The target is the sigma subunit of bacterial glutamate mutase.

Target sequence: MQQRKIILGVAASDAHAVANHLIAHALRGIGYTVVNLGTCTPVEEFAEACREHPDAEAVVIGSLNGHIHEDLRDLAATKAEGAIRCPVIVGGNLSVGSKKDPAALERLYRLGVDRIVNDPAALPAVLDELRATRPVAEPLLAVS

Starting minibinder: GEEEEEEDEEEEEREEREEEVRFIRAVLRFAASYGMSAETLLRMIEEFKDEFPPEEYELFFSVFEEFIRENQ

Structure prediction before any mutation:
């Protein structure tokens, strides 16, 4: 069975520590290898993790509020340098608290985020979609 | 002057807590959708109790109790 590797971290405060562990555990339960960087993880640490794990299929970054765009301000440059070459998914509750600002979400895409996932239950489907666009050959199960 | 800054901080803290509760609930739904029982979820929460600040643990546990009540 192929080992699918995910780099996971949380840019937010201590409030995400339990969620970080539960998300890592759930992903491991469905067969992923999870390199969990923990909380308060800057882009530089995600890049270092990608360097050590070039087989990682995605970087998943959790956040609770709109402060994520400051934390990711160097992401586009980091990706342009080739330090992060896999898709970057930003997850968790990405709505800005007092404002649901569409411009804040567009800024994340401009910063180099590839996918935004508001509900962690959607993570496996998003990861499957990204995997399907990477490899050209796909095994299909017969479905009636 | 500083009253507006204090009110903005208190509102921002309340909104962050509300977003945290929503996120915890979404994480619990995610784990349950992959077959984790309430007992397994509780065991994991207790297993990591000492790695978390007491306030975070209490918040997660209270959201967990509400989540379980909704599934009864």
């Amino acid at each position: 069975m192929q080992q699918r590797k995910i780099i996971l971290g949380v840019a937010a405060s201590d409030a995400h520590a339990v969620a970080n562990h539960l998300i890592a555990h759930a992903l491991r339960g469905i067969g992923y290898t999870v390199v969990n960087l923990g909380t308060c993880t800057p882009v530089e640490e995600f890049a270092e993790a990608c360097r050590e794990h070039p087989d990682a299929e995605a970087v998943v970054i959790g956040s609770l509020n709109g402060h994520i765009h400051e934390d990711l301000r160097d992401l586009a440059a980091t990706k342009a340098e080739g330090a992060i070459r896999c898709p970057v998914i930003v997850g968790g509750n990405l709505s800005v608290g007092s404002k649901k600002d569409p411009a804040a979400l567009e800024r994340l895409y401009r910063l180099g985020v590839d996918r935004i996932v508001n509900d962690p239950a959607a993570l496996p489907a998003v990861l499957d979609e990204l995997r399907a666009t990477r490899p050209v050959a796909e095994p299909l199960l017969a479905v009636s | 002057g500083e009253e507006e800054e204090e009110e903005d901080e208190e509102e921002e803290e309340r909104e962050e807590r509300e977003e945290e509760v929503r996120f915890i609930r979404a994480v619990l739904r995610f784990a349950a959708s992959y077959g984790m029982s309430a007992e397994t979820l509780l065991r994991m929460i207790e297993e990591f109790k000492d790695e978390f600040p007491p306030e975070e643990y209490e918040l997660f546990f209270s959201v967990f109790e509400e989540f379980i009540r909704e599934n009864q």

All structures and effects described here were computed, and none was confirmed by experiment.

The first mutant changed E to R at position 15, in the binder's first helix, where the glutamate grazed target G97 and S98. The calculation had no real preference, so the starting design remained the running best. The arginine found no lasting partner, suggesting that charge mattered little here.

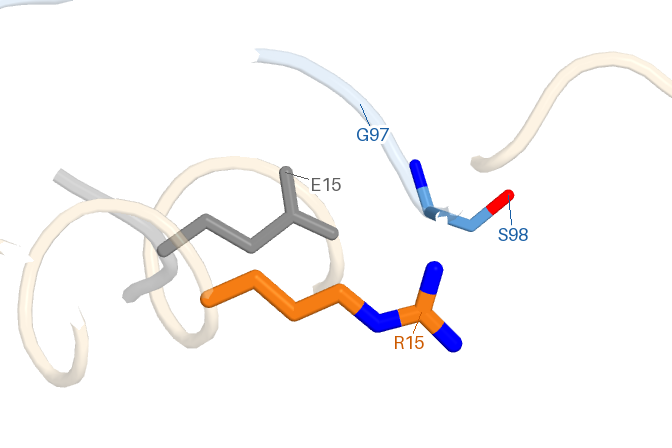
E to R at position 15 near target G97 and S98, with the old side chain gray, the new one orange and target residues blue. Only one of the repeated predictions is pictured each time, with dashes for its possible hydrogen bonds; only those that persist from model to model count as bonds in the text.

The second mutant changed E to S at position 16, which had no stable contact, and A to V at position 26, which brushed target D119 and P120. Predicted binding stayed level. The pose shifted and the larger valine rested on target P120, but binder V27 lost target A19, perhaps offsetting any gain.

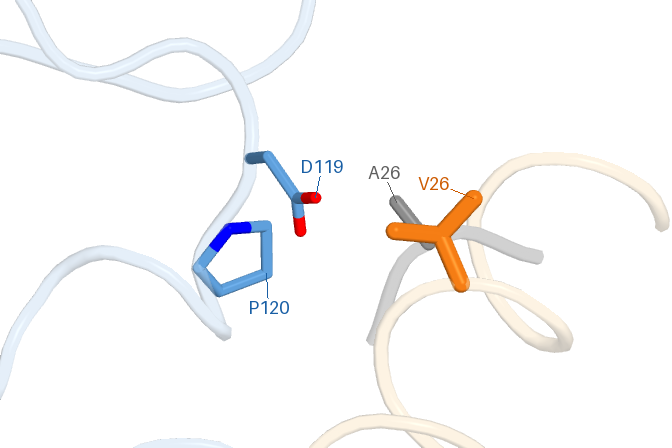
A to V at position 26, with target D119 and P120.

Next came E to L at position 15, beside target G97 and S98, and F to T at position 48, whose ring lay against target H21 from the second helix. The calculation was indifferent. Leucine leaned on S98 and threonine still reached H21, so that contact apparently did not require a ring.

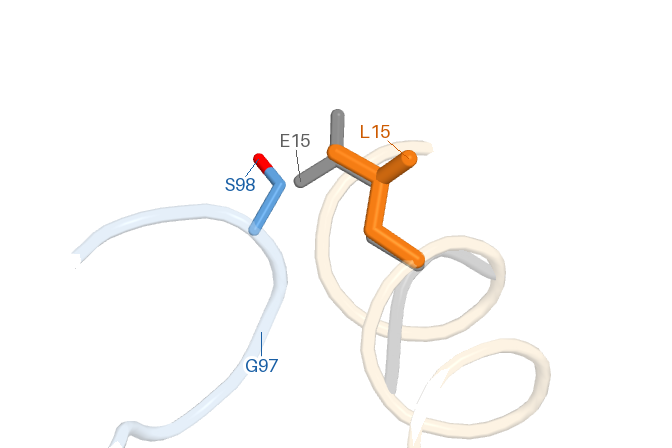
E to L at position 15, with target G97 and S98.

Another mutant changed E to Q at position 15 and E to D at position 16, where the glutamates touched the target lightly or not at all. The pair was neither favored nor disfavored. Neither new side chain held a contact, as might be expected of polar groups left in solvent.

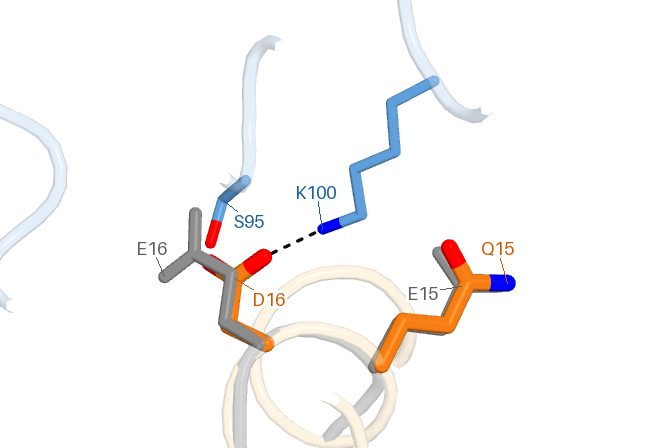
E to Q at position 15 and E to D at position 16, with target S95 and K100.

E to L at position 20 replaced a first-helix glutamate that skimmed target L64. Predicted binding hardly moved. The leucine only grazed target L64 and N93, probably burying too little surface to matter.

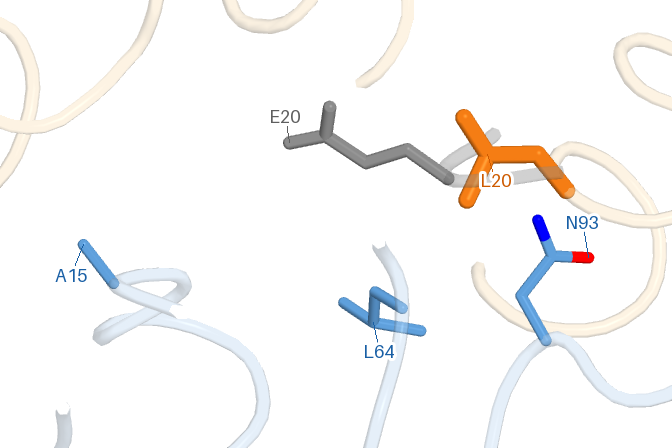
E to L at position 20, with target A15, L64 and N93.

E to W at position 12, which had no regular partner, came with R to K at position 29, which brushed target D119. The calculation rated this mutant on a par with the running best. Tryptophan lay against target K100 and the new lysine made no lasting contact; such peripheral changes seemed to count for little.

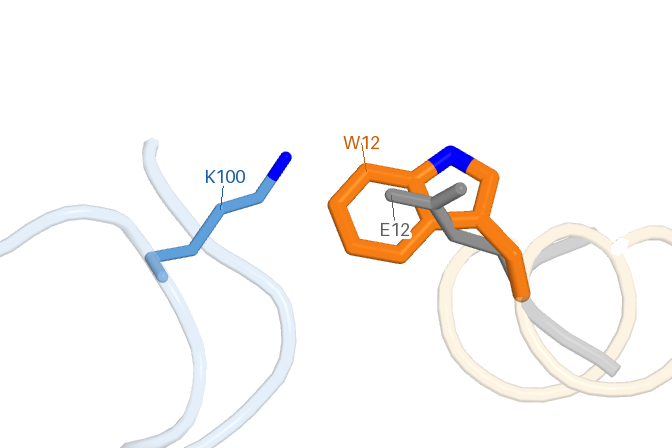
E to W at position 12, with target K100.

The next mutant changed E to I at the unengaged position 16 and F to Y at position 48, against target H21. No change in binding was predicted. Isoleucine remained free, while tyrosine kept the packing and added a hydrogen bond to H21. That bond may only have repaid the cost of taking a hydroxyl out of water.

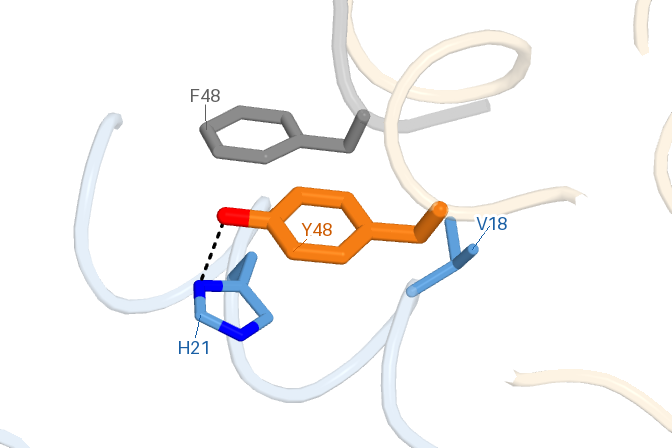
F to Y at position 48, with target V18 and H21.

E to A at position 15 and E to S at position 20 shortened side chains that skimmed target G97 and S98, and target L64, respectively. The calculation again showed no preference. Alanine fell out of contact and serine just reached target N93, suggesting that both glutamates were dispensable.

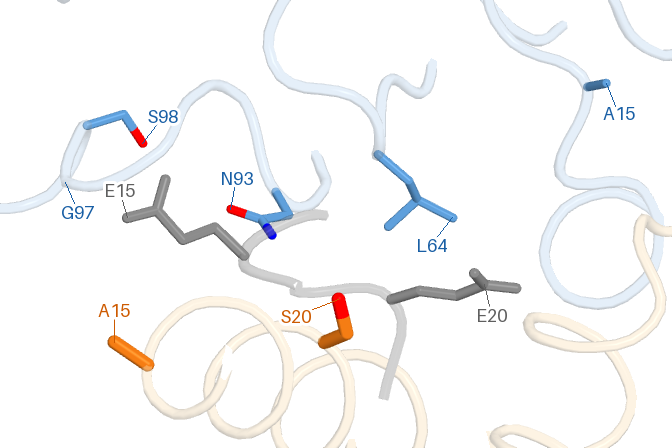
E to S at position 20 and E to A at position 15, with target A15, L64, N93, G97 and S98.

F to T at position 23 removed a first-helix ring that sat against target A19, L64 and G92. Predicted binding was essentially unchanged. Threonine retained only L64, and the contacts do not explain why the loss was tolerated.

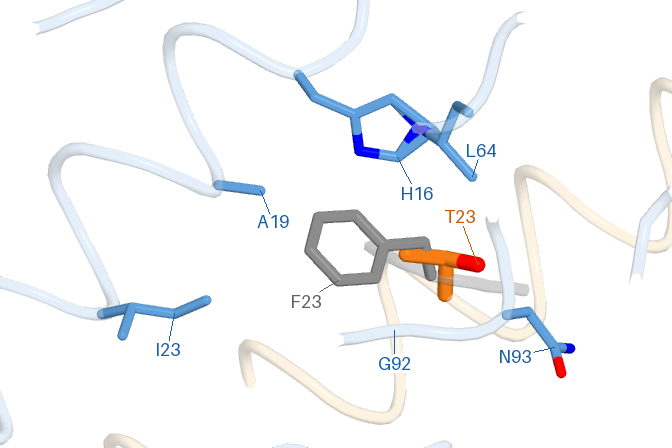
F to T at position 23, with target A19, L64 and G92.

F to I at position 23 replaced the same ring with a branched hydrocarbon. This too was neutral in the calculation. Isoleucine met target L64 and N93, while binder F52 slipped off target A17. Reaching L64 may have been enough at this position.

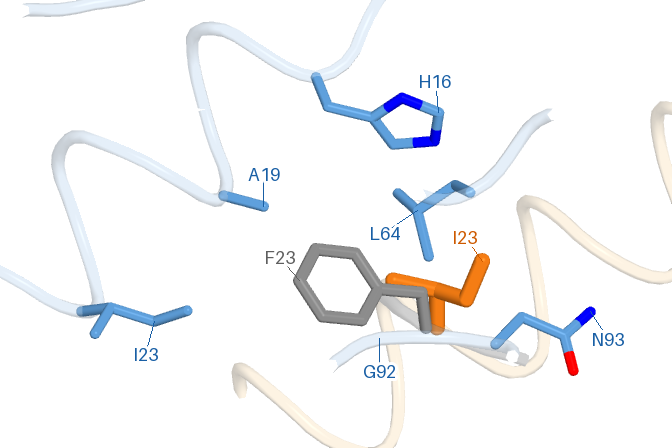
F to I at position 23, with target A19, L64, G92 and N93.

One mutant combined V to M at position 27, nestled against target A19, L22 and I23, with E to L at position 51, which hydrogen-bonded to target H21. It was predicted to impair binding and was set aside. No reliable pose emerged. Methionine might have crowded the helix contact, and leucine's side chain cannot hydrogen-bond, but neither could be blamed alone.

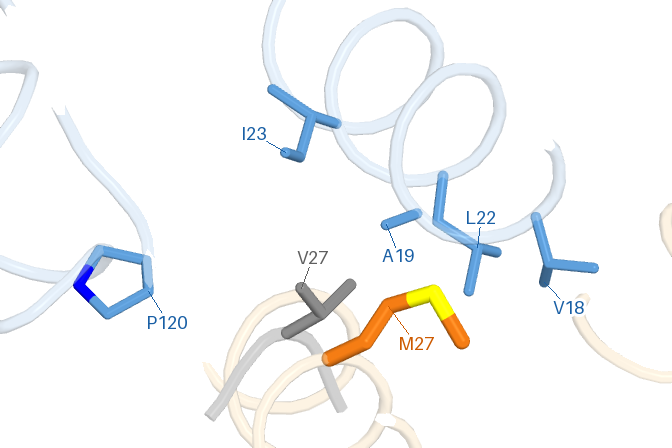
V to M at position 27, with target A19, L22 and I23.

P to R at position 53 altered a loop residue with no persistent target contact. The calculation treated it as a tie. Arginine also stayed unengaged, and binder E51 replaced binder F52 against target A17, apparently an even exchange.

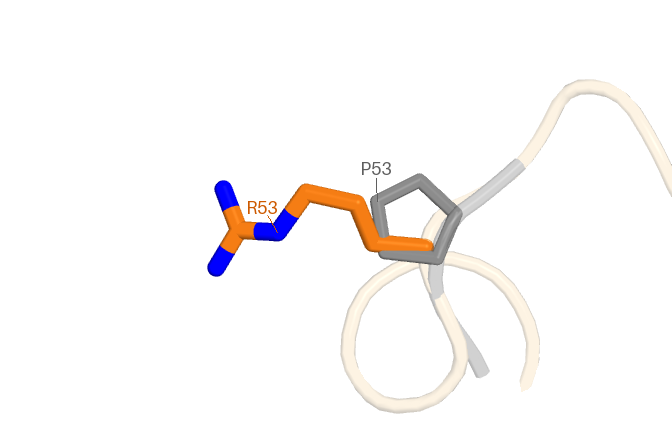
P to R at position 53, with no target residue close enough to be drawn.

E to T at position 15, near target G97 and S98, was paired with Y to L at position 34, which rested on target I30. Predicted binding held steady. Threonine made no stable contact, and leucine covered target A26 as well as I30, so this end of the first helix seemed not to need an aromatic ring.

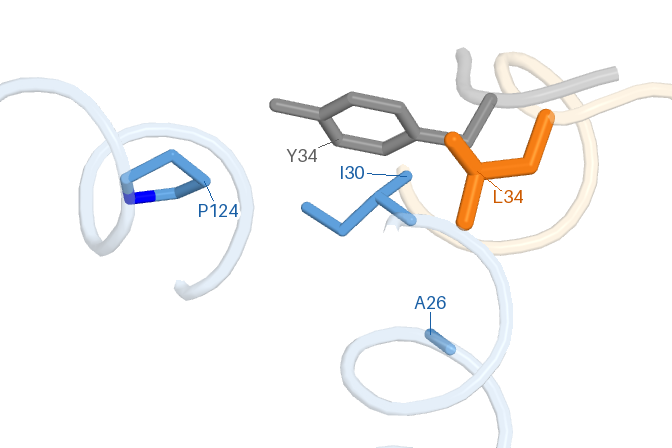
Y to L at position 34, with target A26 and I30.

V to L at position 27 enlarged the side chain facing target A19, L22 and I23. The calculation favored neither version, and the starting design was still the running best. Leucine kept those partners and reached target P120, suggesting room for a little extra bulk without much reward.

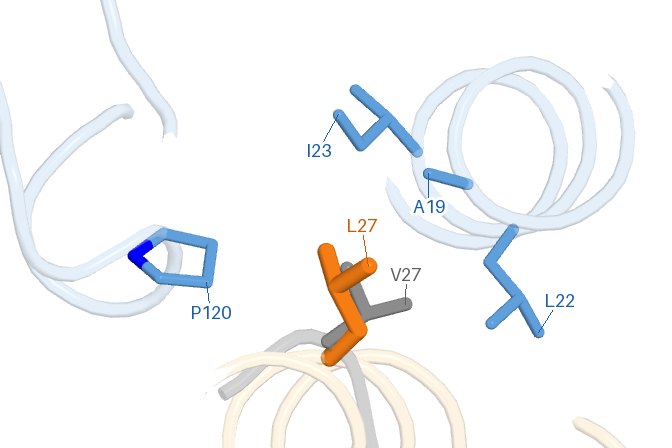
V to L at position 27, with target A19, L22, I23 and P120.

F to Q at position 52 changed a residue in the loop between the second and third helices, where it lay on target A17 and V18. The substitution was strongly favored by the calculation, and this mutant became the running best. Glutamine still packed against V18 but also hydrogen-bonded to the backbone of A17 and V18, and binder F60 gained target A19. These target residues begin a helix, where backbone NH groups lack their usual partners. An amide can satisfy such groups while a phenyl ring cannot, which probably explained the gain.

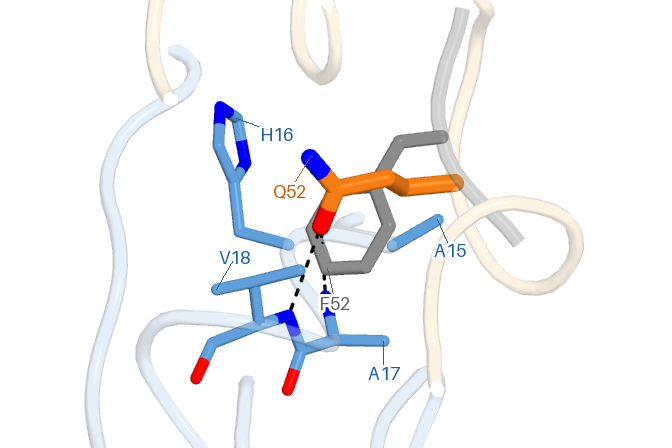
F to Q at position 52, with target A15, H16, A17 and V18.

With binder Q52 in place, R to Q at position 29, which grazed target D119, was combined with F to D at position 48, now against target V18 and H21. The calculation disfavored the pair, and it was dropped. The new glutamine had no lasting contact; aspartate hydrogen-bonded to H21 but left V18. Since threonine and tyrosine had been tolerated at position 48, a charge beside this nonpolar surface may have been the problem, although losing the arginine could also have contributed.

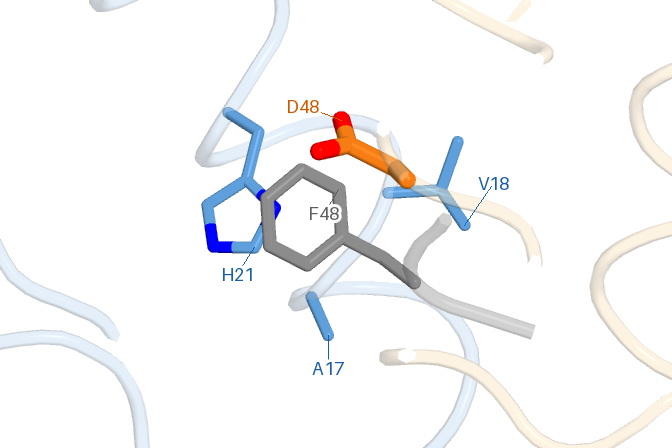
F to D at position 48, with target A17, V18 and H21.

E to F at position 16, which brushed target N93, came with F to R at position 60, a third-helix ring against target V18, A19 and L22. This mutant was predicted to impair binding severely and was discarded. The new phenylalanine reached target N65, G66 and N93, but arginine held no contact, and binder Q52 lost its backbone hydrogen bonds. Position 16 had accepted varied substitutions, so the likelier cause, though not isolated, was replacing a ring on a hydrophobic patch with a charge.

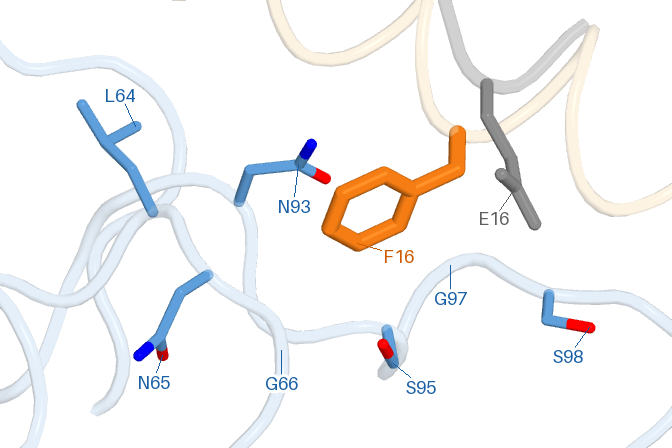
E to F at position 16, with target N65, G66 and N93.

The next mutant changed E to G at position 19, which skimmed target N93, S95, G97 and S98, and E to Y at position 56, which now packed against and hydrogen-bonded to target H16. Binding was predicted to improve, making this the running best. Tyrosine lay across target A15 and H16, and glycine only grazed N93. Binder E16 gained a backbone hydrogen bond to N93, and binder F23 reached target N118. Glycine may have let the first helix settle closer while tyrosine covered more surface, but their contributions were not separated.

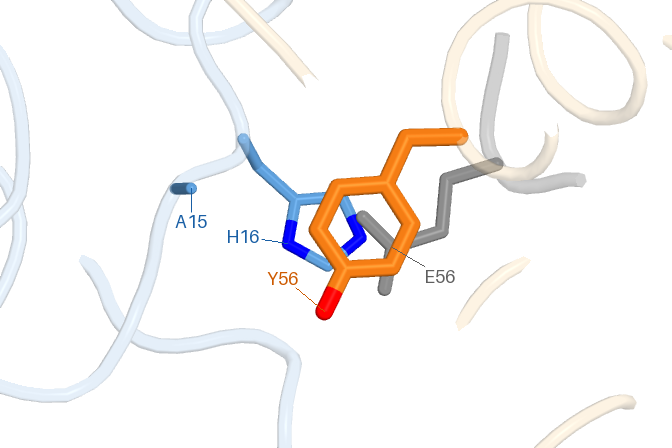
E to Y at position 56, with target A15 and H16.

On that background came Y to Q at position 34, against target I30, and F to Y at position 60, against target V18, A19 and L22. The calculation favored the pair, and both were kept. Glutamine touched target A26 and I30. The new tyrosine left L22 but packed against target H16, V18 and A19, hydrogen-bonding to H16 and the backbone of A19. Binder P53 replaced binder Y56 against target A15. Leucine had made the same contacts at position 34 without benefit, which pointed toward the tyrosine hydroxyl, though it was never tested alone.

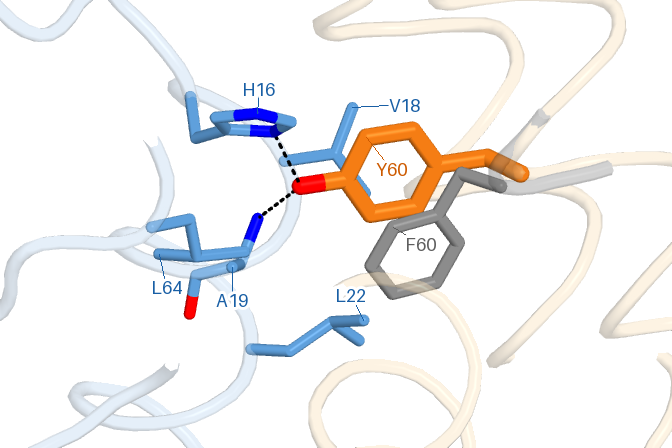
F to Y at position 60, with target H16, V18, A19, L22 and L64.

That mutant was the best overall, carrying G19, Q34, Q52, Y56 and Y60. It had a confidently modelled interface and was predicted to bind far better than the starting design.

Final sequence: GEEEEEEDEEEEEREEREGEVRFIRAVLRFAASQGMSAETLLRMIEEFKDEQPPEYYELYFSVFEEFIRENQ

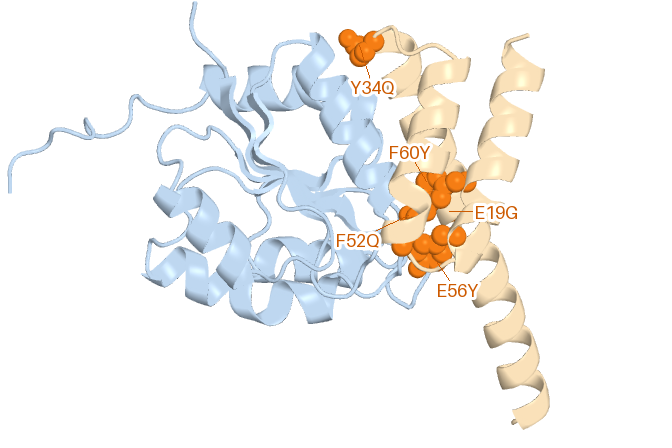
The final complex, with the target pale blue, the binder pale orange and side chains that differ from the start as orange spheres.

For this target, the predictions favored hydrophobic packing joined to well-placed hydrogen bonds. The clearest preference was for glutamine at binder position 52, meeting the backbone of target A17 and V18. Tyrosines at binder positions 56 and 60, around target H16, were favored alongside glycine at 19 and glutamine at 34, respectively. Nonpolar binder residues F23, V27, F30 and M44 covered the surface formed by target L22, I23, A26, L64 and P120, with latitude in size at 23 and 27. Target H21 was met by an uncharged side chain at binder position 48 and a hydrogen-bonding glutamate at 51.

The predictions argued against charges at binder positions 48 and 60, and against combining methionine at 27 with leucine at 51, although all of these were seen only in paired substitutions. They offered little reward for varying the peripheral binder positions 12, 15, 16, 20 and 53.